Student: How does an antibody grip a site where acidic side chains, basic ones and a hydrophobic stretch of helix all lie close together? The target is a putative microplusin from Ixodes ticks.

Its sequence is: MKALLFTMTALLLCYSSVSLDYCELEYPDLHKWAVCVGLHSSVNLRTRILEVGKTLSCRNFLCTFGKFCLEGSPDMVLPVHFTAERIAELVTLWKECNLGN

The starting antibody Fv is: VH: EVQLVQSGAEVKKPGESLRISCKGSGYDFTRGSIEWVRQMPGKGLEWMGDIYPKDSDTNYSPSFQGHVTISADKSISTAYLQWSSLKASDTAMYYCARSVRGGGPVMQYWGQGTLVTVSS VL: DIVMTQTPLSLPVTPGEPASISCKSSQSLYQEDFDVNLLTWYLQKPGQSPQLLIYWASNRFSGVPDRFSGSGSGTDFTLKISRVEAEDVGVYYCQNTYTLPYTFGQGTKLEIK

In silico complex, binder last:
């Protein structure tokens, strides 16, 4: 049971990271998600997104996330810019913002 | 690495049907869209349309609406461009390209092209 | 449909000199939510598929040399090459990536004179 649970938990964490599919949103829904992240993110996450945005010459989160999509898939790009804790918060916001439906 | 490999050159007569293919590799084919671009001999680029292979959502340029069909089979990571009845004016190079949806319809990766020659 | 007009259509240059290509759109390509202009530049080298150079008017794609730069806003856009090299020969296209249909300009053929 514990070994199976650990295996299932590890697979679910990997699957959740891959399922953060904001790059597959059409522009109107990407805009909504970026706004939702801006409204509901922690100060820690929001501050880091703003820092990264400055290096990309972006003045808003929509520009920042759009440029991430042009860099590569979220599972490859997000770890370059964010800690695991911040990525976990982005995964939570993905689910809470209800934009994948 | 992302690659798009297109089917080989075709020589056809007017009125014949044709389907050409674009196979993606090195990425999840259900992520991002496939764009089709025509280049007539000695001419510039023309956007024909696109498809999102995940759900087959398809857009056509008005110039090509009703003349070509864009489709995809995500189980084999392949997009298609097809004609039910070719015209001599369909003689051109045809490119497929991959774009990401979240970054806009920016064509980052291109296939090698498929030359279609339609002549009597 | 948004009409994309490039000038010049033919651009002979001496190696090492700058080059400049204009692209004008019949409608604004400025997307105010992104605060960017959805205009894309491609290069098609002789006998090759097109390749992405600049996206969103001014952002170089990965691997594009920094001698290439894009600028402009609204309806007026410019691609600049600070010092032309022999490998820069080909046809340059701008594209409306703002709204359907995603129309291209006519192309500008850059040649070594």
């Amino acid at each position: 049971m514990k070994a199976l649970l650990f295996t299932m938990t590890a697979l679910l964490l990997c699957y959740s990271s891959v399922s953060l599919d904001y790059c597959e949103l059409e522009y109107p829904d990407l805009h909504k998600w970026a706004v939702c992240v801006g409204l509901h993110s922690s100060v820690n996450l929001r501050t880091r997104i703003l820092e990264v945005g400055k290096t990309l010459s972006c003045r808003n989160f929509l520009c920042t996330f759009g440029k991430f999509c042009l860099e590569g898939s979220p599972d490859m790009v997000l770890p370059v810019h964010f800690t695991a804790e911040r990525i976990a918060e982005l995964v939570t916001l993905w689910k809470e913002c209800n934009l994948g439906n | 690495e992302v690659q798009l490999v297109q089917s080989g050159a075709e020589v056809k007569k007017p009125g014949e049907s044709l389907r050409i293919s674009c196979k993606g590799s090195g990425y999840d084919f259900t992520r991002g869209s496939i764009e089709w671009v025509r280049q007539m001999p000695g001419k510039g680029l023309e956007w024909m349309g696109d498809i999102y292979p995940k759900d087959s959502d398809t857009n056509y340029s008005p110039s090509f609406q009703g003349h070509v069909t864009i489709s995809a089979d995500k189980s084999i990571s392949t997009a298609y461009l097809q004609w039910s009845s070719l015209k001599a004016s369909d003689t051109a190079m045809y490119y497929c390209a991959r774009s990401v949806r979240g970054g806009g319809p920016v064509m980052q990766y291109w296939g090698q092209g498929t030359l279609v020659t339609v002549s009597s | 449909d948004i009409v994309m007009t490039q000038t010049p259509l033919s651009l002979p240059v001496t190696p090492g000199e700058p080059a400049s290509i204009s692209c004008k759109s019949s409608q604004s390509l400025y997307q105010e939510d992104f605060d960017v202009n959805l205009l894309t530049w491609y290069l098609q080298k002789p006998g090759q598929s097109p390749q992405l150079l600049i996206y969103w008017a001014s952002n170089r794609f990965s691997g594009v040399p920094d001698r290439f730069s894009g600028s402009g806003s609204g309806t007026d856009f410019t691609l600049k090459i600070s010092r032309v090299e022999a490998e820069d020969v080909g046809v340059y296209y701008c594209q409306n990536t703002y709204t359907l249909p995603y129309t291209f300009g006519q192309g500008t053929k850059l040649e070594i004179k």

Tutor: It has to match both charge and shape. Every structure and effect here is computed, not measured, and comes from comparing predicted interfaces. Numbering runs sequentially along each chain; antibody residues carry VH or VL, and the rest are the target's.

At the start, the VH loops meet acidic Asp21, Glu24 and Glu26, while VL meets Tyr27, Arg59 and Lys67. Both chains rest against Leu70.

Student: VL Leu100, in CDR-L3, has no steady contact with the target. What consequence does VL Leu100→Arg have for binding?

Tutor: Predicted binding becomes stronger, and this variant becomes the incumbent, the design that further swaps build on. The arginine forms a salt bridge with Glu26, which probably outweighs the packing lost between VH Val100 and Leu70.

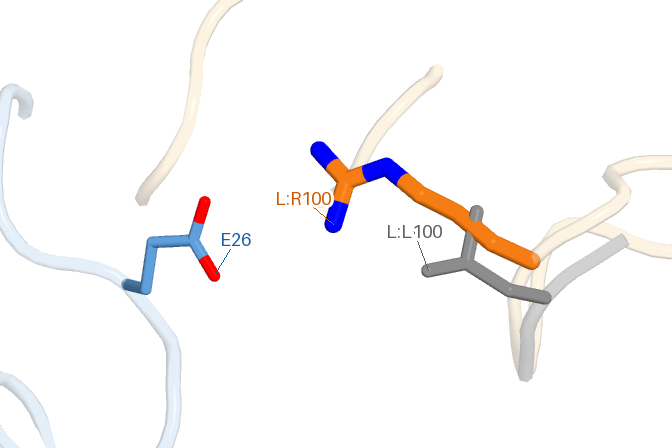
VL Leu100→Arg beside Glu26, with the old side chain gray, the new one orange and the target's residues blue. Here and below, any dashes link polar atoms that lie close in one sampled model; the text counts only contacts that most of the models share.

Student: VH Val100, in CDR-H3, only grazes Cys23 and Cys69. Is the VH Val100→Met variant a stronger binder than the incumbent, or a weaker one?

Tutor: A far weaker one in the prediction, so valine stays. No reliable bound arrangement emerges, but the longer methionine may not fit the space.

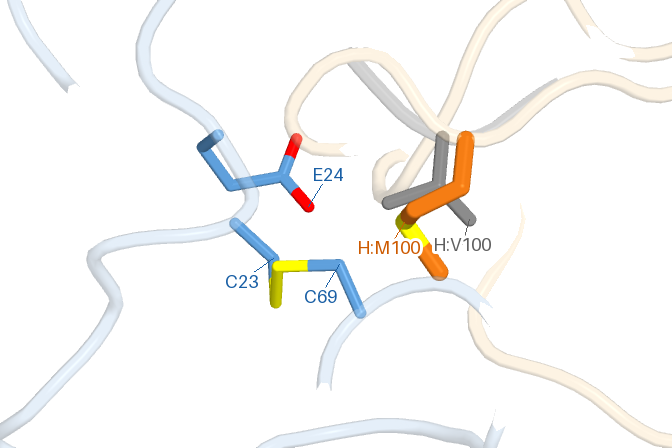
VH Val100→Met with the target's Cys23, Glu24 and Cys69.

Student: VH Tyr52, in CDR-H2, hydrogen-bonds to Glu24 and lies against it. Good or bad for binding: VH Tyr52→Lys?

Tutor: Neither, as modelled, and tyrosine stays. Lysine still lies against Glu24 and bonds to its backbone. VH Lys54 gains a salt bridge with Asp21 while VH Arg101 loses its packing against Glu24, so the changes may cancel.

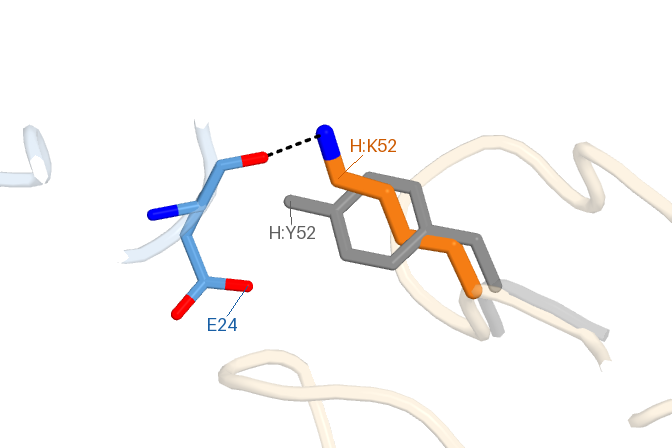
VH Tyr52→Lys with the target's Glu24.

Student: VH Arg101, in CDR-H3, presses against Glu24 and Glu26 and forms a salt bridge with the latter. I'm curious whether VH Arg101→Leu leaves the target bound more firmly.

Tutor: No, far less firmly by prediction, and the swap is dropped. The complex cannot be placed with confidence. Leucine cannot pair with a carboxylate, which likely matters beside these glutamates.

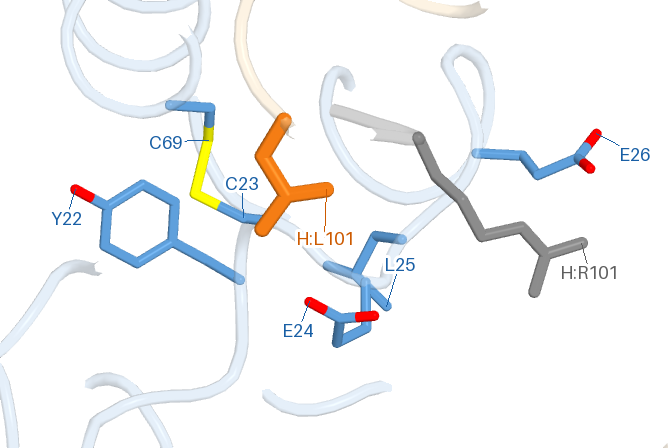
VH Arg101→Leu laid onto the earlier design's pose, with target residues including Glu24 and Glu26.

Student: VH Gly103, in the same loop, brushes Tyr27, Gly66, Cys69 and Leu70. Give me a call on VH Gly103→Arg: keep, cut, or indifferent?

Tutor: Cut; computed binding worsens sharply, leaving no trustworthy pose. The loop probably runs too close to the target to fit an arginine here.

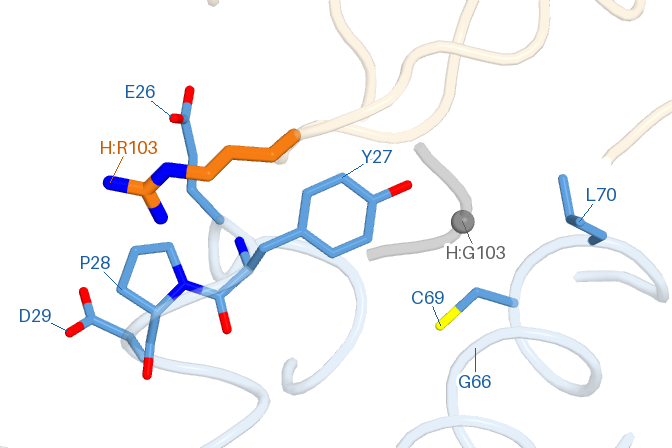
VH Gly103→Arg laid onto the earlier design's pose, with target residues including Tyr27, Gly66, Cys69 and Leu70.

Student: VH Arg31, in CDR-H1, makes a salt bridge with Asp21 and leans on Glu24. What does VH Arg31→Ser do to binding?

Tutor: Binding is predicted to become much weaker, so the incumbent stands. The pose is uncertain, but short, neutral serine presumably cannot replace the charge pairing with Asp21.

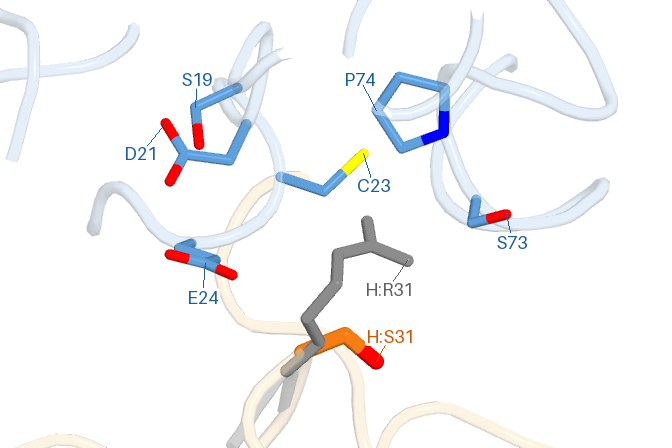
VH Arg31→Ser with target residues including Asp21 and Glu24.

Student: Back at VH Gly103, with its light touch on Tyr27 and the helix around Cys69, which describes VH Gly103→Val: a stronger binder or a weaker one?

Tutor: A much weaker one, as modelled, again without a dependable pose. Glycine stays. Since both arginine and compact valine fail, the loop may need either glycine's small size or its backbone freedom.

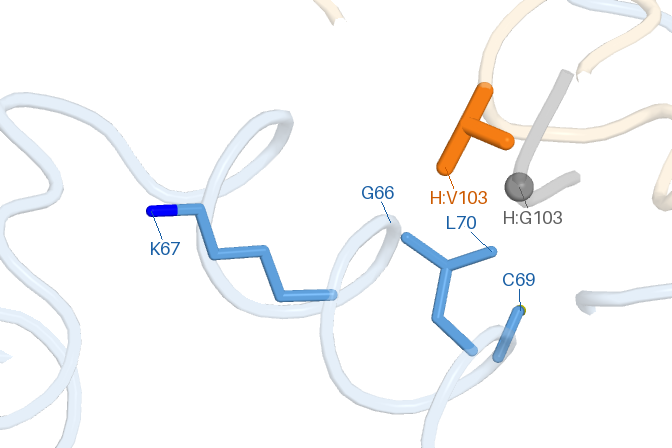
VH Gly103→Val with the target's Gly66, Lys67, Cys69 and Leu70.

Student: VH Arg31 still pairs with Asp21 and touches Glu24. Is VH Arg31→Lys good or bad for binding?

Tutor: Good, by a large predicted margin, and this is the new incumbent. Lysine keeps both contacts. Elsewhere, VH Val100 regains Leu70, VH Arg101 hydrogen-bonds to the Glu24 backbone, VL Gln31 hydrogen-bonds to Tyr27, and VH Asp57 no longer sits near the like-charged Glu26. Tyr27 does lose a backbone hydrogen bond from VH Gly104 and packing from VL Leu38. A slightly shorter cation may let the whole interface settle better.

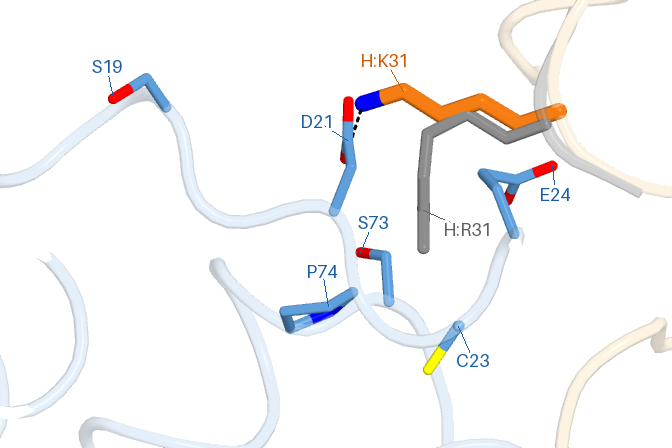
VH Arg31→Lys with target residues including Asp21 and Glu24.

Student: VL Phe61, in CDR-L2, just reaches Leu70. Does VL Phe61→Met leave the target held more firmly?

Tutor: No, less firmly in the prediction, so phenylalanine stays. Methionine makes no consistent contact, and VH Gln108 loses its hydrogen bond to the Leu70 backbone. The ring may help position its neighbours.

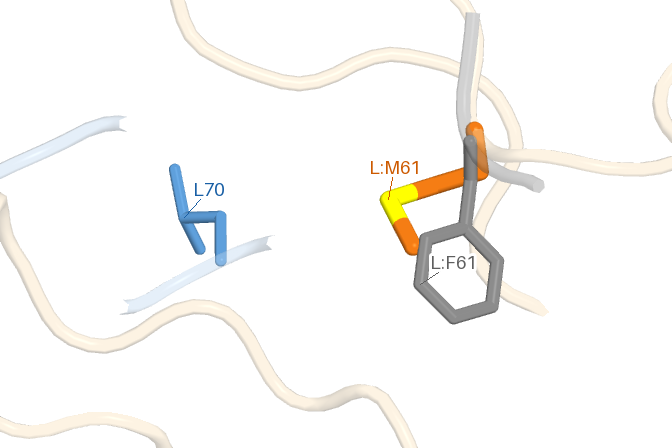
VL Phe61→Met with the target's Leu70.

Student: VL Asp35, in CDR-L1, forms a salt bridge with Arg59. Keep, cut, or indifferent on VL Asp35→Val?

Tutor: Cut; expected binding worsens greatly. Valine touches Arg59 but cannot balance its charge. VH Val100 leaves Leu70, the hydrogen bonds from VH Arg101 to the Glu24 backbone and from VL Gln31 to Tyr27 disappear, and VH Asp57 is again near Glu26. The bridge seems to steady the wider interface.

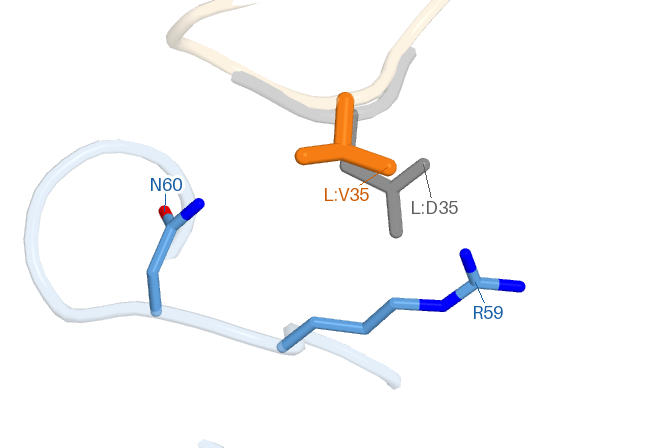
VL Asp35→Val with the target's Arg59 and Asn60.

Student: VL Asn59, in CDR-L2, hydrogen-bonds to Lys67. What consequence does VL Asn59→Glu have?

Tutor: Modelled binding becomes far weaker, and the swap is discarded. An acid beside a lysine looks attractive, and with no credible pose, contacts cannot explain the loss. Glutamate may simply be too long.

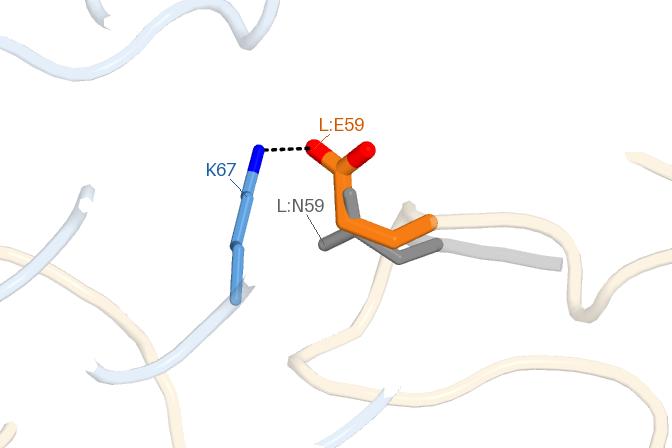
VL Asn59→Glu with the target's Lys67.

Student: VH Val100 now nestles against Cys69 and Leu70. Does VH Val100→Ala make a stronger binder or a weaker one?

Tutor: A weaker one, by prediction, so valine remains. Alanine only skims those residues, and VL Gln31 loses its bond to Tyr27. Taken with methionine, this suggests a space sized for valine.

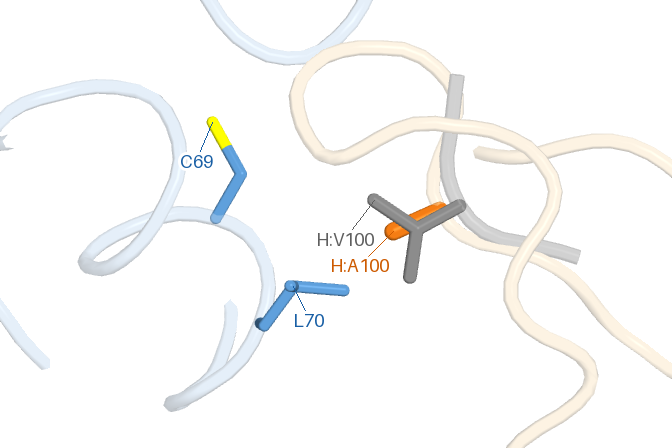
VH Val100→Ala with the target's Cys69 and Leu70.

Student: VL Phe34, in CDR-L1, sits against Tyr27 and Leu62. Good or bad: VL Phe34→Tyr?

Tutor: Good; predicted binding improves, and the variant takes over as incumbent. Tyrosine keeps that packing, and its backbone hydrogen-bonds to Asn60, as phenylalanine's did in the starting design. That bond does not use the new hydroxyl, so the gain may come from how the loop sits.

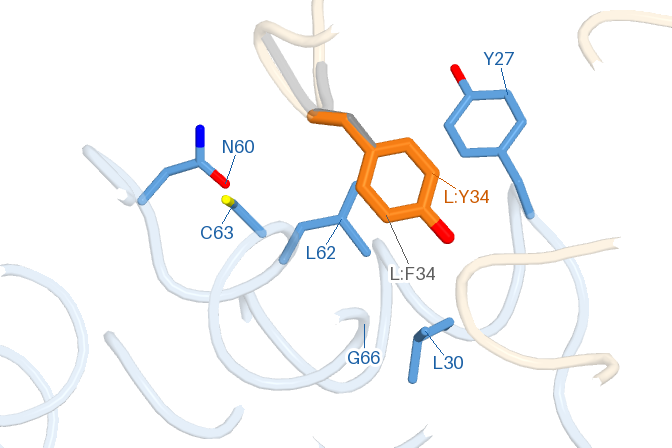
VL Phe34→Tyr with target residues including Tyr27, Asn60 and Leu62.

Student: VL Asn59 still hydrogen-bonds to Lys67. I wonder whether VL Asn59→Asp holds the target more firmly.

Tutor: No, about as firmly, as computed, and asparagine stays. Aspartate makes a salt bridge with Lys67, perhaps offset by the cost of stripping water from the charges. Its being tolerated points to length, more than charge, as glutamate's problem.

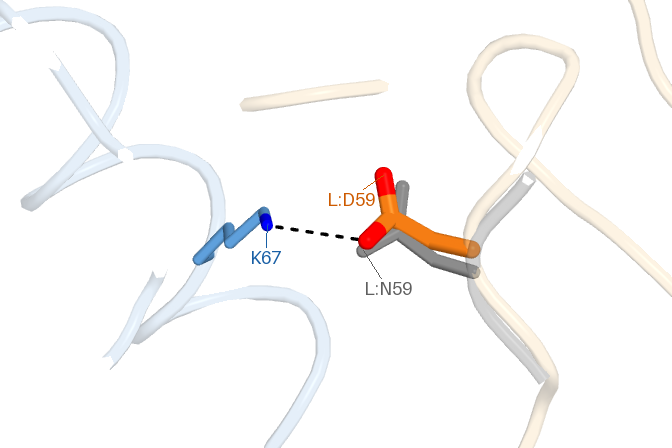
VL Asn59→Asp with the target's Lys67.

Student: VL Val36, in CDR-L1, makes glancing contact with Cys63. What is your call on VL Val36→Ile?

Tutor: Cut; predicted binding worsens. Although larger, isoleucine has no steady hold on the target. So small a change in contacts does little to explain the loss.

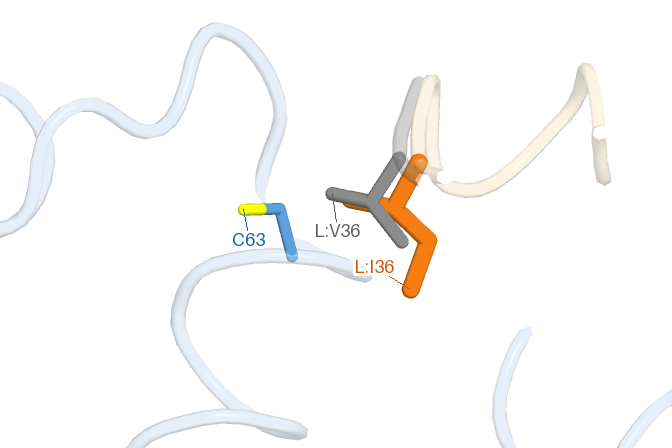
VL Val36→Ile with the target's Cys63.

Student: VH Asp55, in CDR-H2, makes no lasting target contact. What follows from VH Asp55→Thr?

Tutor: Modelled binding is essentially unchanged, so the incumbent stands. Threonine also stays off the target, and a new hydrogen bond from VH Lys31 to Ser19 brings no evident benefit.

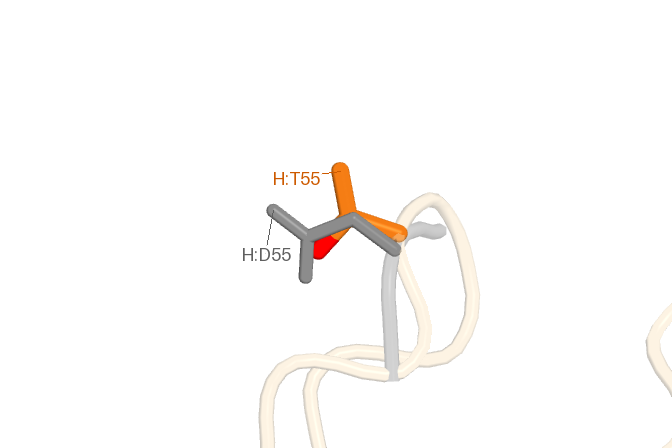
VH Asp55→Thr, with no target residue close enough to be drawn.

Student: VH Gln108, in CDR-H3, hydrogen-bonds to the Leu70 backbone. Is VH Gln108→Trp a stronger binder than the incumbent, or a weaker one?

Tutor: A weaker one, the prediction says, and glutamine stays. Tryptophan rests against Leu70 but gives up the hydrogen bond, apparently a poor trade.

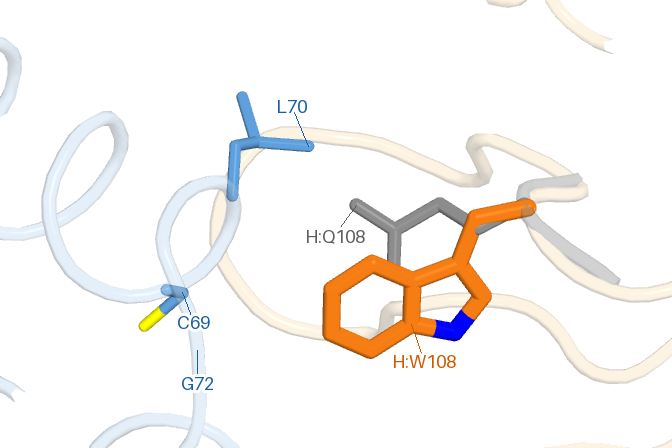
VH Gln108→Trp with the target's Cys69, Leu70 and Gly72.

Student: Which design comes out best overall?

Tutor: The one carrying VL Leu100→Arg + VH Arg31→Lys + VL Phe34→Tyr. It is predicted to bind far better than the start, with a confidently modelled interface.

Its sequence is: VH: EVQLVQSGAEVKKPGESLRISCKGSGYDFTKGSIEWVRQMPGKGLEWMGDIYPKDSDTNYSPSFQGHVTISADKSISTAYLQWSSLKASDTAMYYCARSVRGGGPVMQYWGQGTLVTVSS VL: DIVMTQTPLSLPVTPGEPASISCKSSQSLYQEDYDVNLLTWYLQKPGQSPQLLIYWASNRFSGVPDRFSGSGSGTDFTLKISRVEAEDVGVYYCQNTYTRPYTFGQGTKLEIK

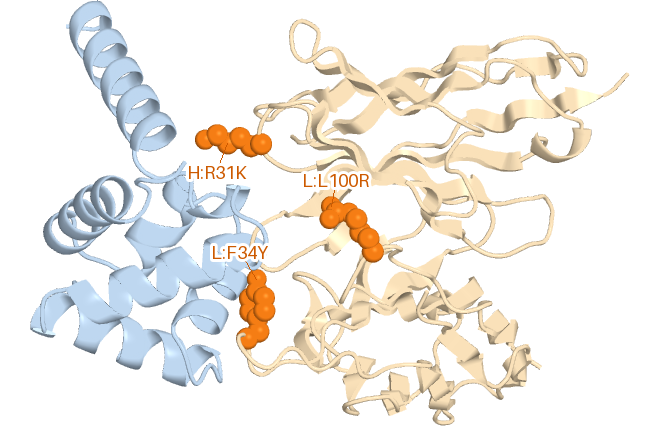
The whole final complex, with the target pale blue, the binder pale orange and the side chains that differ from the start as orange spheres.

Student: So what does this target want from a binder?

Tutor: The predictions favor positive charges facing its acidic patch: lysine ahead of arginine at VH 31 for Asp21, and arginines at VH 101 and VL 100 for Glu26. On the basic side, they favor aspartate at VL 35 for Arg59, and a short asparagine or aspartate at VL 59 for Lys67.

Around Cys69 and Leu70, fit appears to matter more than bulk, with valine preferred at VH 100, glycine at VH 103, a hydrogen-bonding glutamine at VH 108 and phenylalanine at VL 61. Tyrosine at VL 34 suits Tyr27 and Leu62. VL Trp56, VL Tyr55 and VH Val106 also cover Leu70, though no swap tests them.

The predictions argue against removing the salt-bridging charges, enlarging VH 100, VH 103 or VL 36, shrinking VH 100, lengthening VL 59, or trading the hydrogen bond at VH 108 for a large ring.